# Antibody mutations against a Phenylobacterium metalloendopeptidase

A glutamine stood out at this site, lying in a loop just past a proline and a pair of aspartates, where both antibody chains met it. The target was a peptidoglycan DD-metalloendopeptidase family protein from Phenylobacterium sp., possibly a single domain of it. All structures and changes in binding described here were predicted, not measured.

Target sequence: REHEGVDYVATAGQTVTAPISGYVSKIGYAYPDDQTLRFVEIDNPALHLTARVFYVDPGVAVGDAVAIGHPIGAAHSLQQRYRGITDHVHLEIAEAGQKVDAQRLILARNETVPVEAAGD

Starting antibody Fv: VH: QVQLQQSGAEVKKPGESLKISCKGSGYTFTDHLIGWVRQMPGKGLEWMGIIDPDDSNTRYSPSFQGQVTISADKSISTAYMQWSSLKASDTAMYYCARLDEVESKTRGYTYNLTIVIWGQGTMVTVSS VL: DIQMTQSPSTLSASVGDRVTITCRASQSIGNYLAWYQQKPGKAPKLLIYQATNLESGVPSRFSGSESGTEFTLTISSLQPDDFATYYCQQLSRGPFTFGQGTKLEIK

Antibody residues are marked HC (heavy chain) or LC (light chain) and numbered sequentially along each chain. Unmarked residues belong to the target.

At the start, the glutamine, Q35, lay against HC L113 and LC Y32 and hydrogen-bonded to the backbones of HC L113, LC L91 and LC S92. The HC's first two binding loops covered P32, while LC G94 and LC F96 met D33.

## HC N57D + HC N112R

This mutant was predicted to bind better than the starting antibody and became the current lead. HC N112 had only grazed Q35, whereas the arginine hydrogen-bonded to Y29 through its backbone. HC 57 stayed against P32. LC Y32 gained T36 and LC R93 gained D34, although HC I50 left P32. The benefit may have come from how the loops settled, since neither new charge formed a salt bridge.

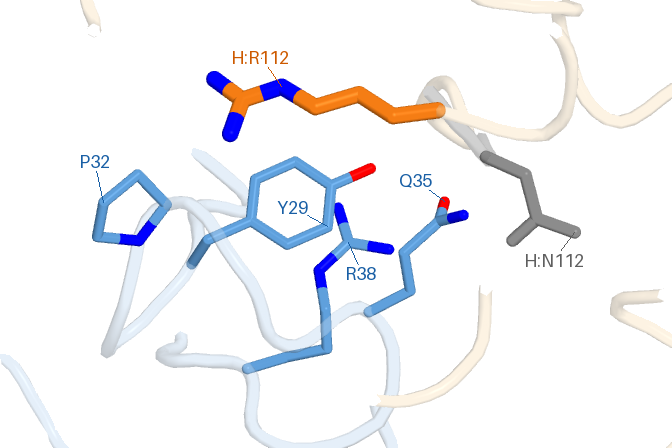
HC N112R near Y29, P32, Q35 and R38, with the old side chain gray, the new one orange and target residues blue. Each close-up shows one of several predicted models, with close polar atoms joined by dashes; the description keeps to bonds found in a majority of the models.

## HC L33V + LC L91S

The predicted effect was negative. HC L33 had rested on P32 and the LC L91 backbone had bonded to Q35. The mutant could not be placed reliably, so any loss of support from the smaller side chains remained a guess.

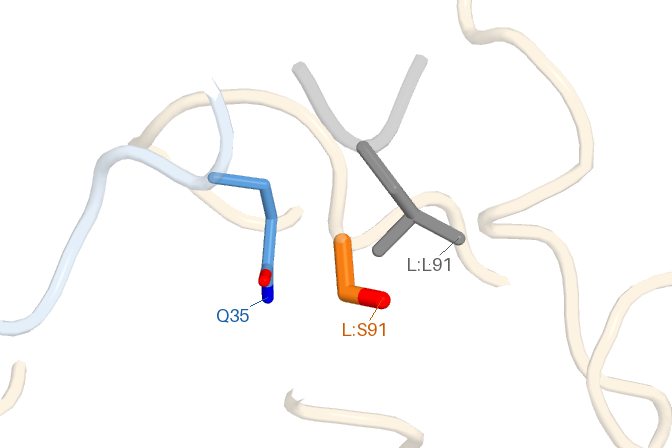
LC L91S beside Q35.

## HC Y109F + HC L113S + LC S92N

Predicted binding was about unchanged, and the current lead stayed. HC 109 lost its faint contacts and HC 113 no longer touched Q35. LC N92 kept the backbone bond to Q35 and added a hydrogen bond to Q80. The antibody shifted, losing the bond from LC L91 to Q35 but reaching K26 with HC T30, Y29 with HC L33 and P32 with HC I50. Gains and losses plausibly cancelled.

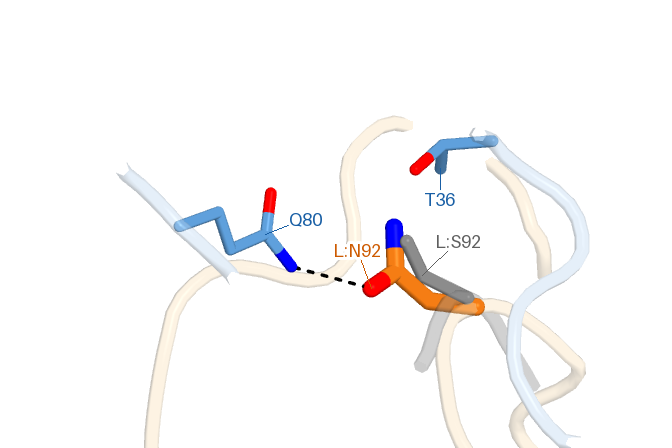
LC S92N with T36 and Q80.

## HC G108P + HC Y109N

This pair was expected to reduce affinity sharply. The original residues, in the long third HC loop, had only brushed I27, P58, V60 and A61. No dependable model of the complex emerged. Proline might have restricted the loop, but such light contacts did not explain the drop.

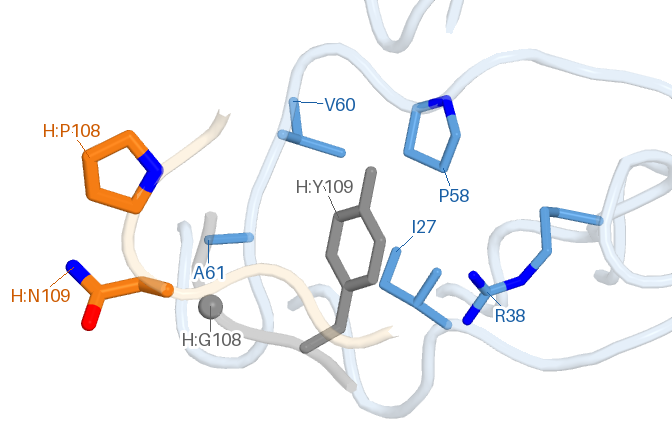
HC G108P + HC Y109N laid onto the earlier pose, near I27, R38, P58, V60 and A61.

## LC S28G + LC R93Q + LC F96Y

The mutant was predicted to bind worse. LC 28 lost a marginal contact with Q80. LC Q93 still bonded to Q80 but gave up D34, along with a positive charge that may have suited this acidic loop. LC Y96 stayed on D33 and added a hydrogen bond to the P32 backbone, which evidently did not compensate.

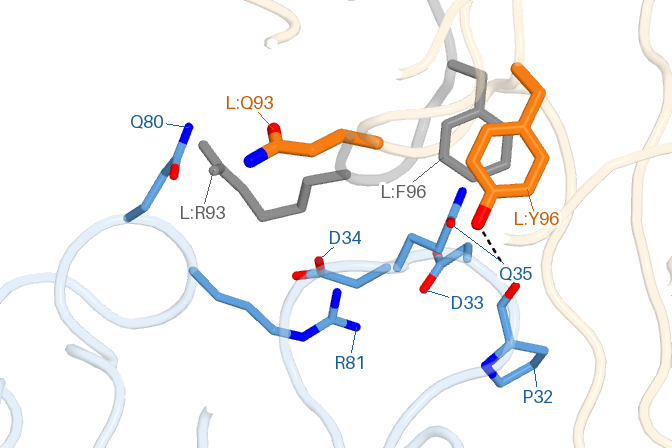
LC R93Q + LC F96Y beside the P32–Q35 stretch, Q80 and R81.

## HC R59F + HC G108A + LC R93N

Here the predicted effect was strongly negative, with no trustworthy binding arrangement. HC R59 had covered P32 and D33, LC R93 had met D34 and Q80, and HC G108 had hardly reached A61. Removing both arginines from beside the aspartates may have outweighed any relief of repulsion between HC R59 and R81.

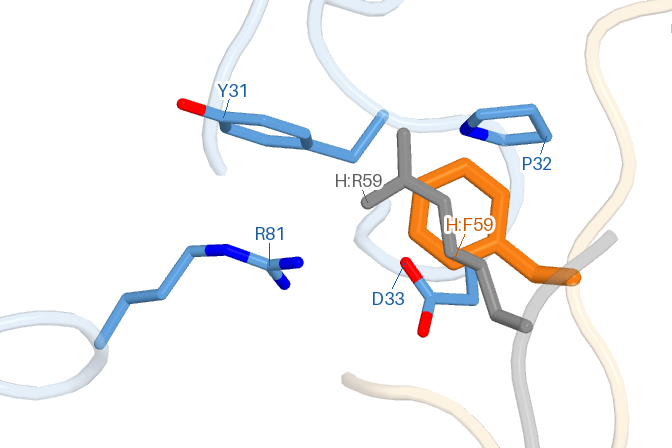
HC R59F with Y31, P32, D33 and R81.

## HC L33N + HC L113I

These mutations were expected to reduce affinity. HC I113 kept Q35, bonded to it through the backbone and reached Y29. However, HC N33 only skimmed P32, while LC Y32 lost T36 and LC R93 stopped packing on Q80. A small polar amide was probably poor cover for the nonpolar proline ring.

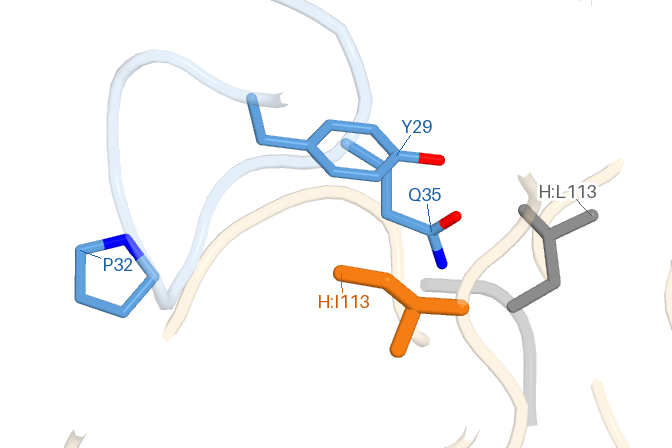
HC L113I near Y29, P32 and Q35, with the old antibody laid onto the new pose.

## HC Y111T + LC S92I

The predicted effect was positive, and this mutant became the current lead. HC Y111 had sat loosely near Y29, Q35 and R38, whereas the threonine's backbone hydrogen-bonded to R38. LC I92 preserved the backbone bond to Q35 and took over contact with T36 from LC Y32. The smaller HC residue may have let its loop approach, and isoleucine suited the methyl group of T36, but their contributions were not separated.

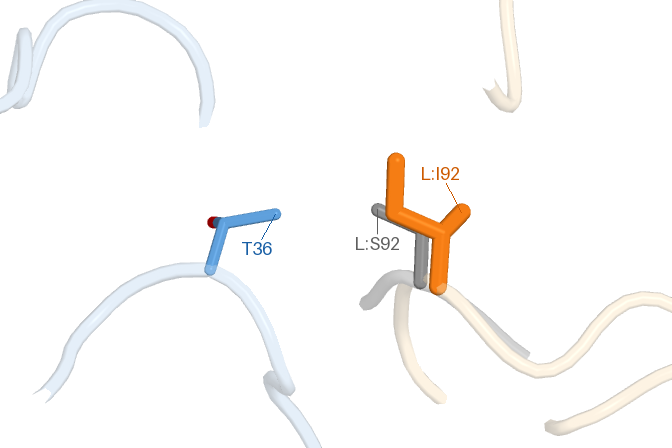
LC S92I beside T36.

## HC G108P + HC Y109N

On the new lead, this pair left predicted binding essentially level and was not kept. HC Y109 had by now settled on G59, V60 and A61, while the asparagine just grazed V60. HC 108 made no lasting contact either way. A new salt bridge from HC E101 to R38 may have offset the lost packing. The pair's earlier cost thus appeared to depend on the surrounding sequence.

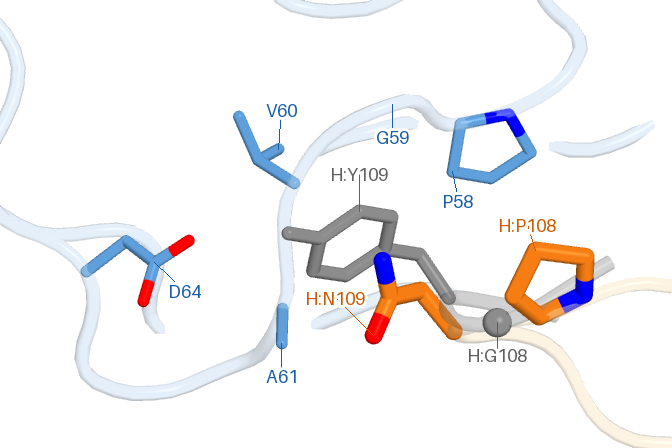
HC G108P + HC Y109N near P58, G59, V60, A61 and D64.

## LC L91R + LC F96Y

This mutant was predicted to bind worse. LC R91 retained the backbone bond to Q35, and LC Y96 stayed on D33 while adding hydrogen bonds to the P32 and D34 backbones. The contacts did not explain the decline, though burying polar groups in place of nonpolar ones can cost more than new bonds repay.

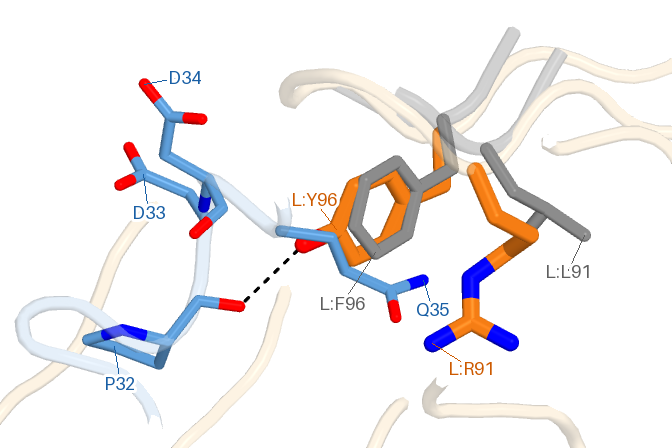
LC L91R + LC F96Y beside P32, D33, D34 and Q35.

## HC Y109N + LC G94M

A large loss of affinity was predicted, and the mutant's placement was uncertain. HC Y109 had lain on G59–A61, and LC G94 had bonded backbone to backbone with D33. Because HC Y109N had been tolerated in another pairing on this lead, suspicion fell on methionine, which may not have fitted where glycine approached so closely.

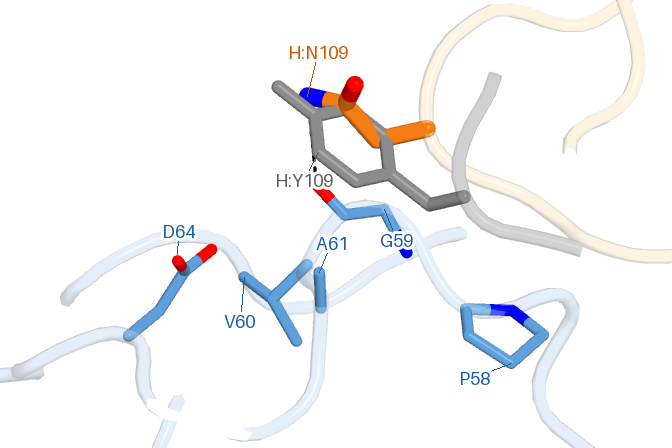
HC Y109N near P58, G59, V60, A61 and D64.

## HC S104D + HC Y109N + HC T110N

The predicted effect was neutral, so the current lead remained. HC 104 stayed clear of the target, HC N109 retained only V60, and HC 110 traded packing on P58 for a hydrogen bond to R38. This edge of the interface seemed to accept either kind of contact.

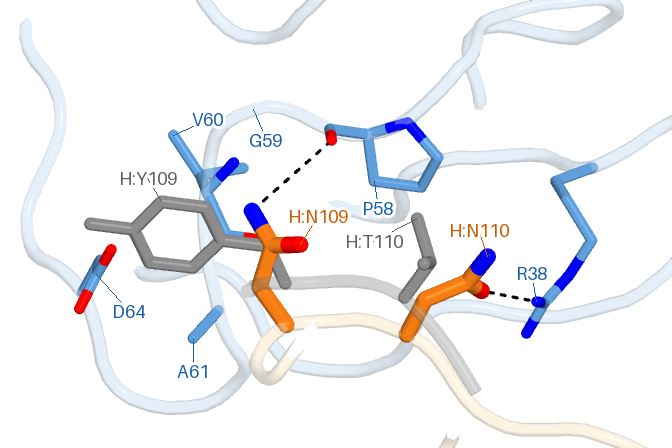
HC S104D's companions, HC Y109N + HC T110N, with R38, the P58–A61 stretch and D64.

## HC D57I + LC I92Q

Binding was predicted to be worse. HC 57 still touched P32, and LC 92 still packed on T36 and bonded to the Q35 backbone. The unchanged contacts offered no explanation, although glutamine may have matched T36 less well than isoleucine.

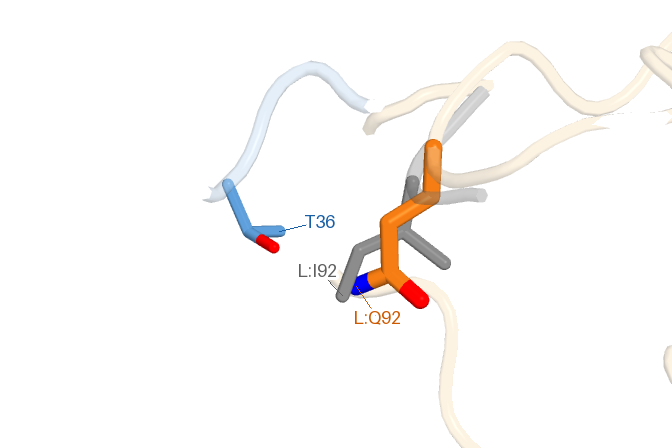
LC I92Q beside T36.

## LC Y32K + LC L91F + LC I92H

This combination was expected to reduce affinity greatly. Each position kept its contacts with Q35, and LC H92 still met T36. Yet HC L113 lost Y29 and its bond to Q35, and LC R93 stopped packing on Q80, even as HC Y109, HC T110 and HC R112 picked up I27, R38 and Y29, respectively. Reshaping the LC around Q35 may have disturbed the HC's fit opposite.

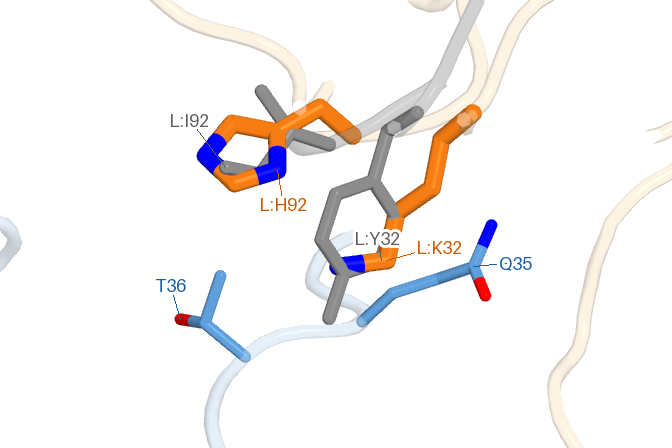
LC Y32K + LC I92H with Q35 and T36.

## HC R59V + LC F96R

The predicted effect was negative. HC V59 kept P32 and D33 without placing a like charge near R81. LC R96 stayed on D33 and bonded to the P32 and D33 backbones, and LC R93 gained a salt bridge to D34. These apparent gains left the result unexplained, unless confining an arginine where phenylalanine had sat was costly.

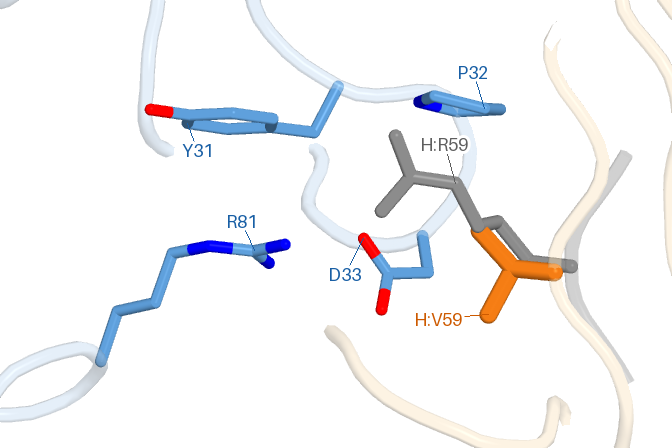
HC R59V with Y31, P32, D33 and R81.

## HC L33F + HC R107K + HC Y109N

This mutant was expected to enhance affinity and became the current lead. Leucine at HC 33 had touched P32 alone, while phenylalanine spanned P32 and Y29. HC K107 came faintly within reach of D57, and HC N109 loosened from G59–A61, just brushing I27, V60 and A61. HC I50 gained D33, and HC E101 formed a salt bridge with R38. An aromatic ring against proline and tyrosine was a plausible source of the gain, though it was never tested alone.

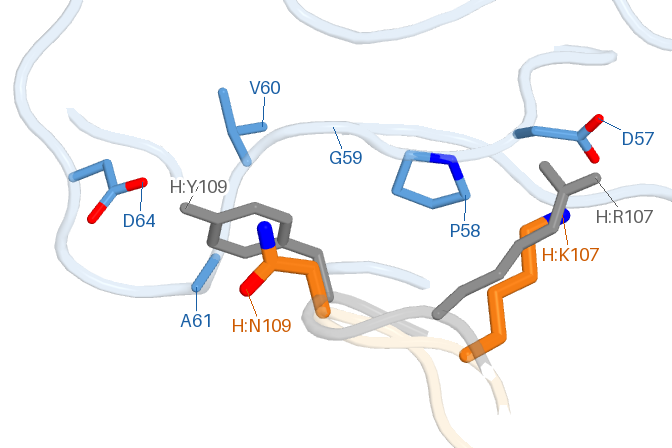
HC R107K + HC Y109N near D57, P58, G59, V60, A61 and D64.

## The resulting antibody

That last mutant was the best overall, predicted to bind far better than the start, with a confidently modelled interface. It carried HC L33F + HC N57D + HC R107K + HC Y109N + HC Y111T + HC N112R + LC S92I.

Final sequence: VH: QVQLQQSGAEVKKPGESLKISCKGSGYTFTDHFIGWVRQMPGKGLEWMGIIDPDDSDTRYSPSFQGQVTISADKSISTAYMQWSSLKASDTAMYYCARLDEVESKTKGNTTRLTIVIWGQGTMVTVSS VL: DIQMTQSPSTLSASVGDRVTITCRASQSIGNYLAWYQQKPGKAPKLLIYQATNLESGVPSRFSGSESGTEFTLTISSLQPDDFATYYCQQLIRGPFTFGQGTKLEIK

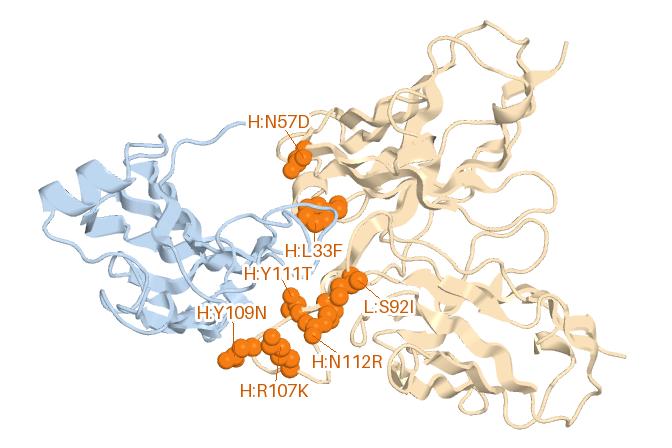
The final complex, with the target pale blue, the antibody pale orange and side chains that differ from the start as orange spheres.

## What this target wants

The predictions favored a close fit around the P32–T36 loop, flanked by Y29 and R38. Q35 was held by the backbones of HC L113, LC L91 and LC 92, and D33 by that of LC G94. The favored side chains were a large nonpolar one at HC 33 for P32 and Y29, isoleucine at LC 92 for T36, and glycine at LC 94. HC T111 and HC E101 supplied polar and acidic partners for R38, while HC 109 accepted a smaller residue in several mutants.

Because mutations always came in groups, the warnings were provisional. The predictions argued against small or polar residues at HC 33, replacing LC L91 or LC F96, and removing the arginines at HC 59 and LC 93 beside the aspartates. Extra hydrogen bonds from LC 96 never coincided with better predicted binding.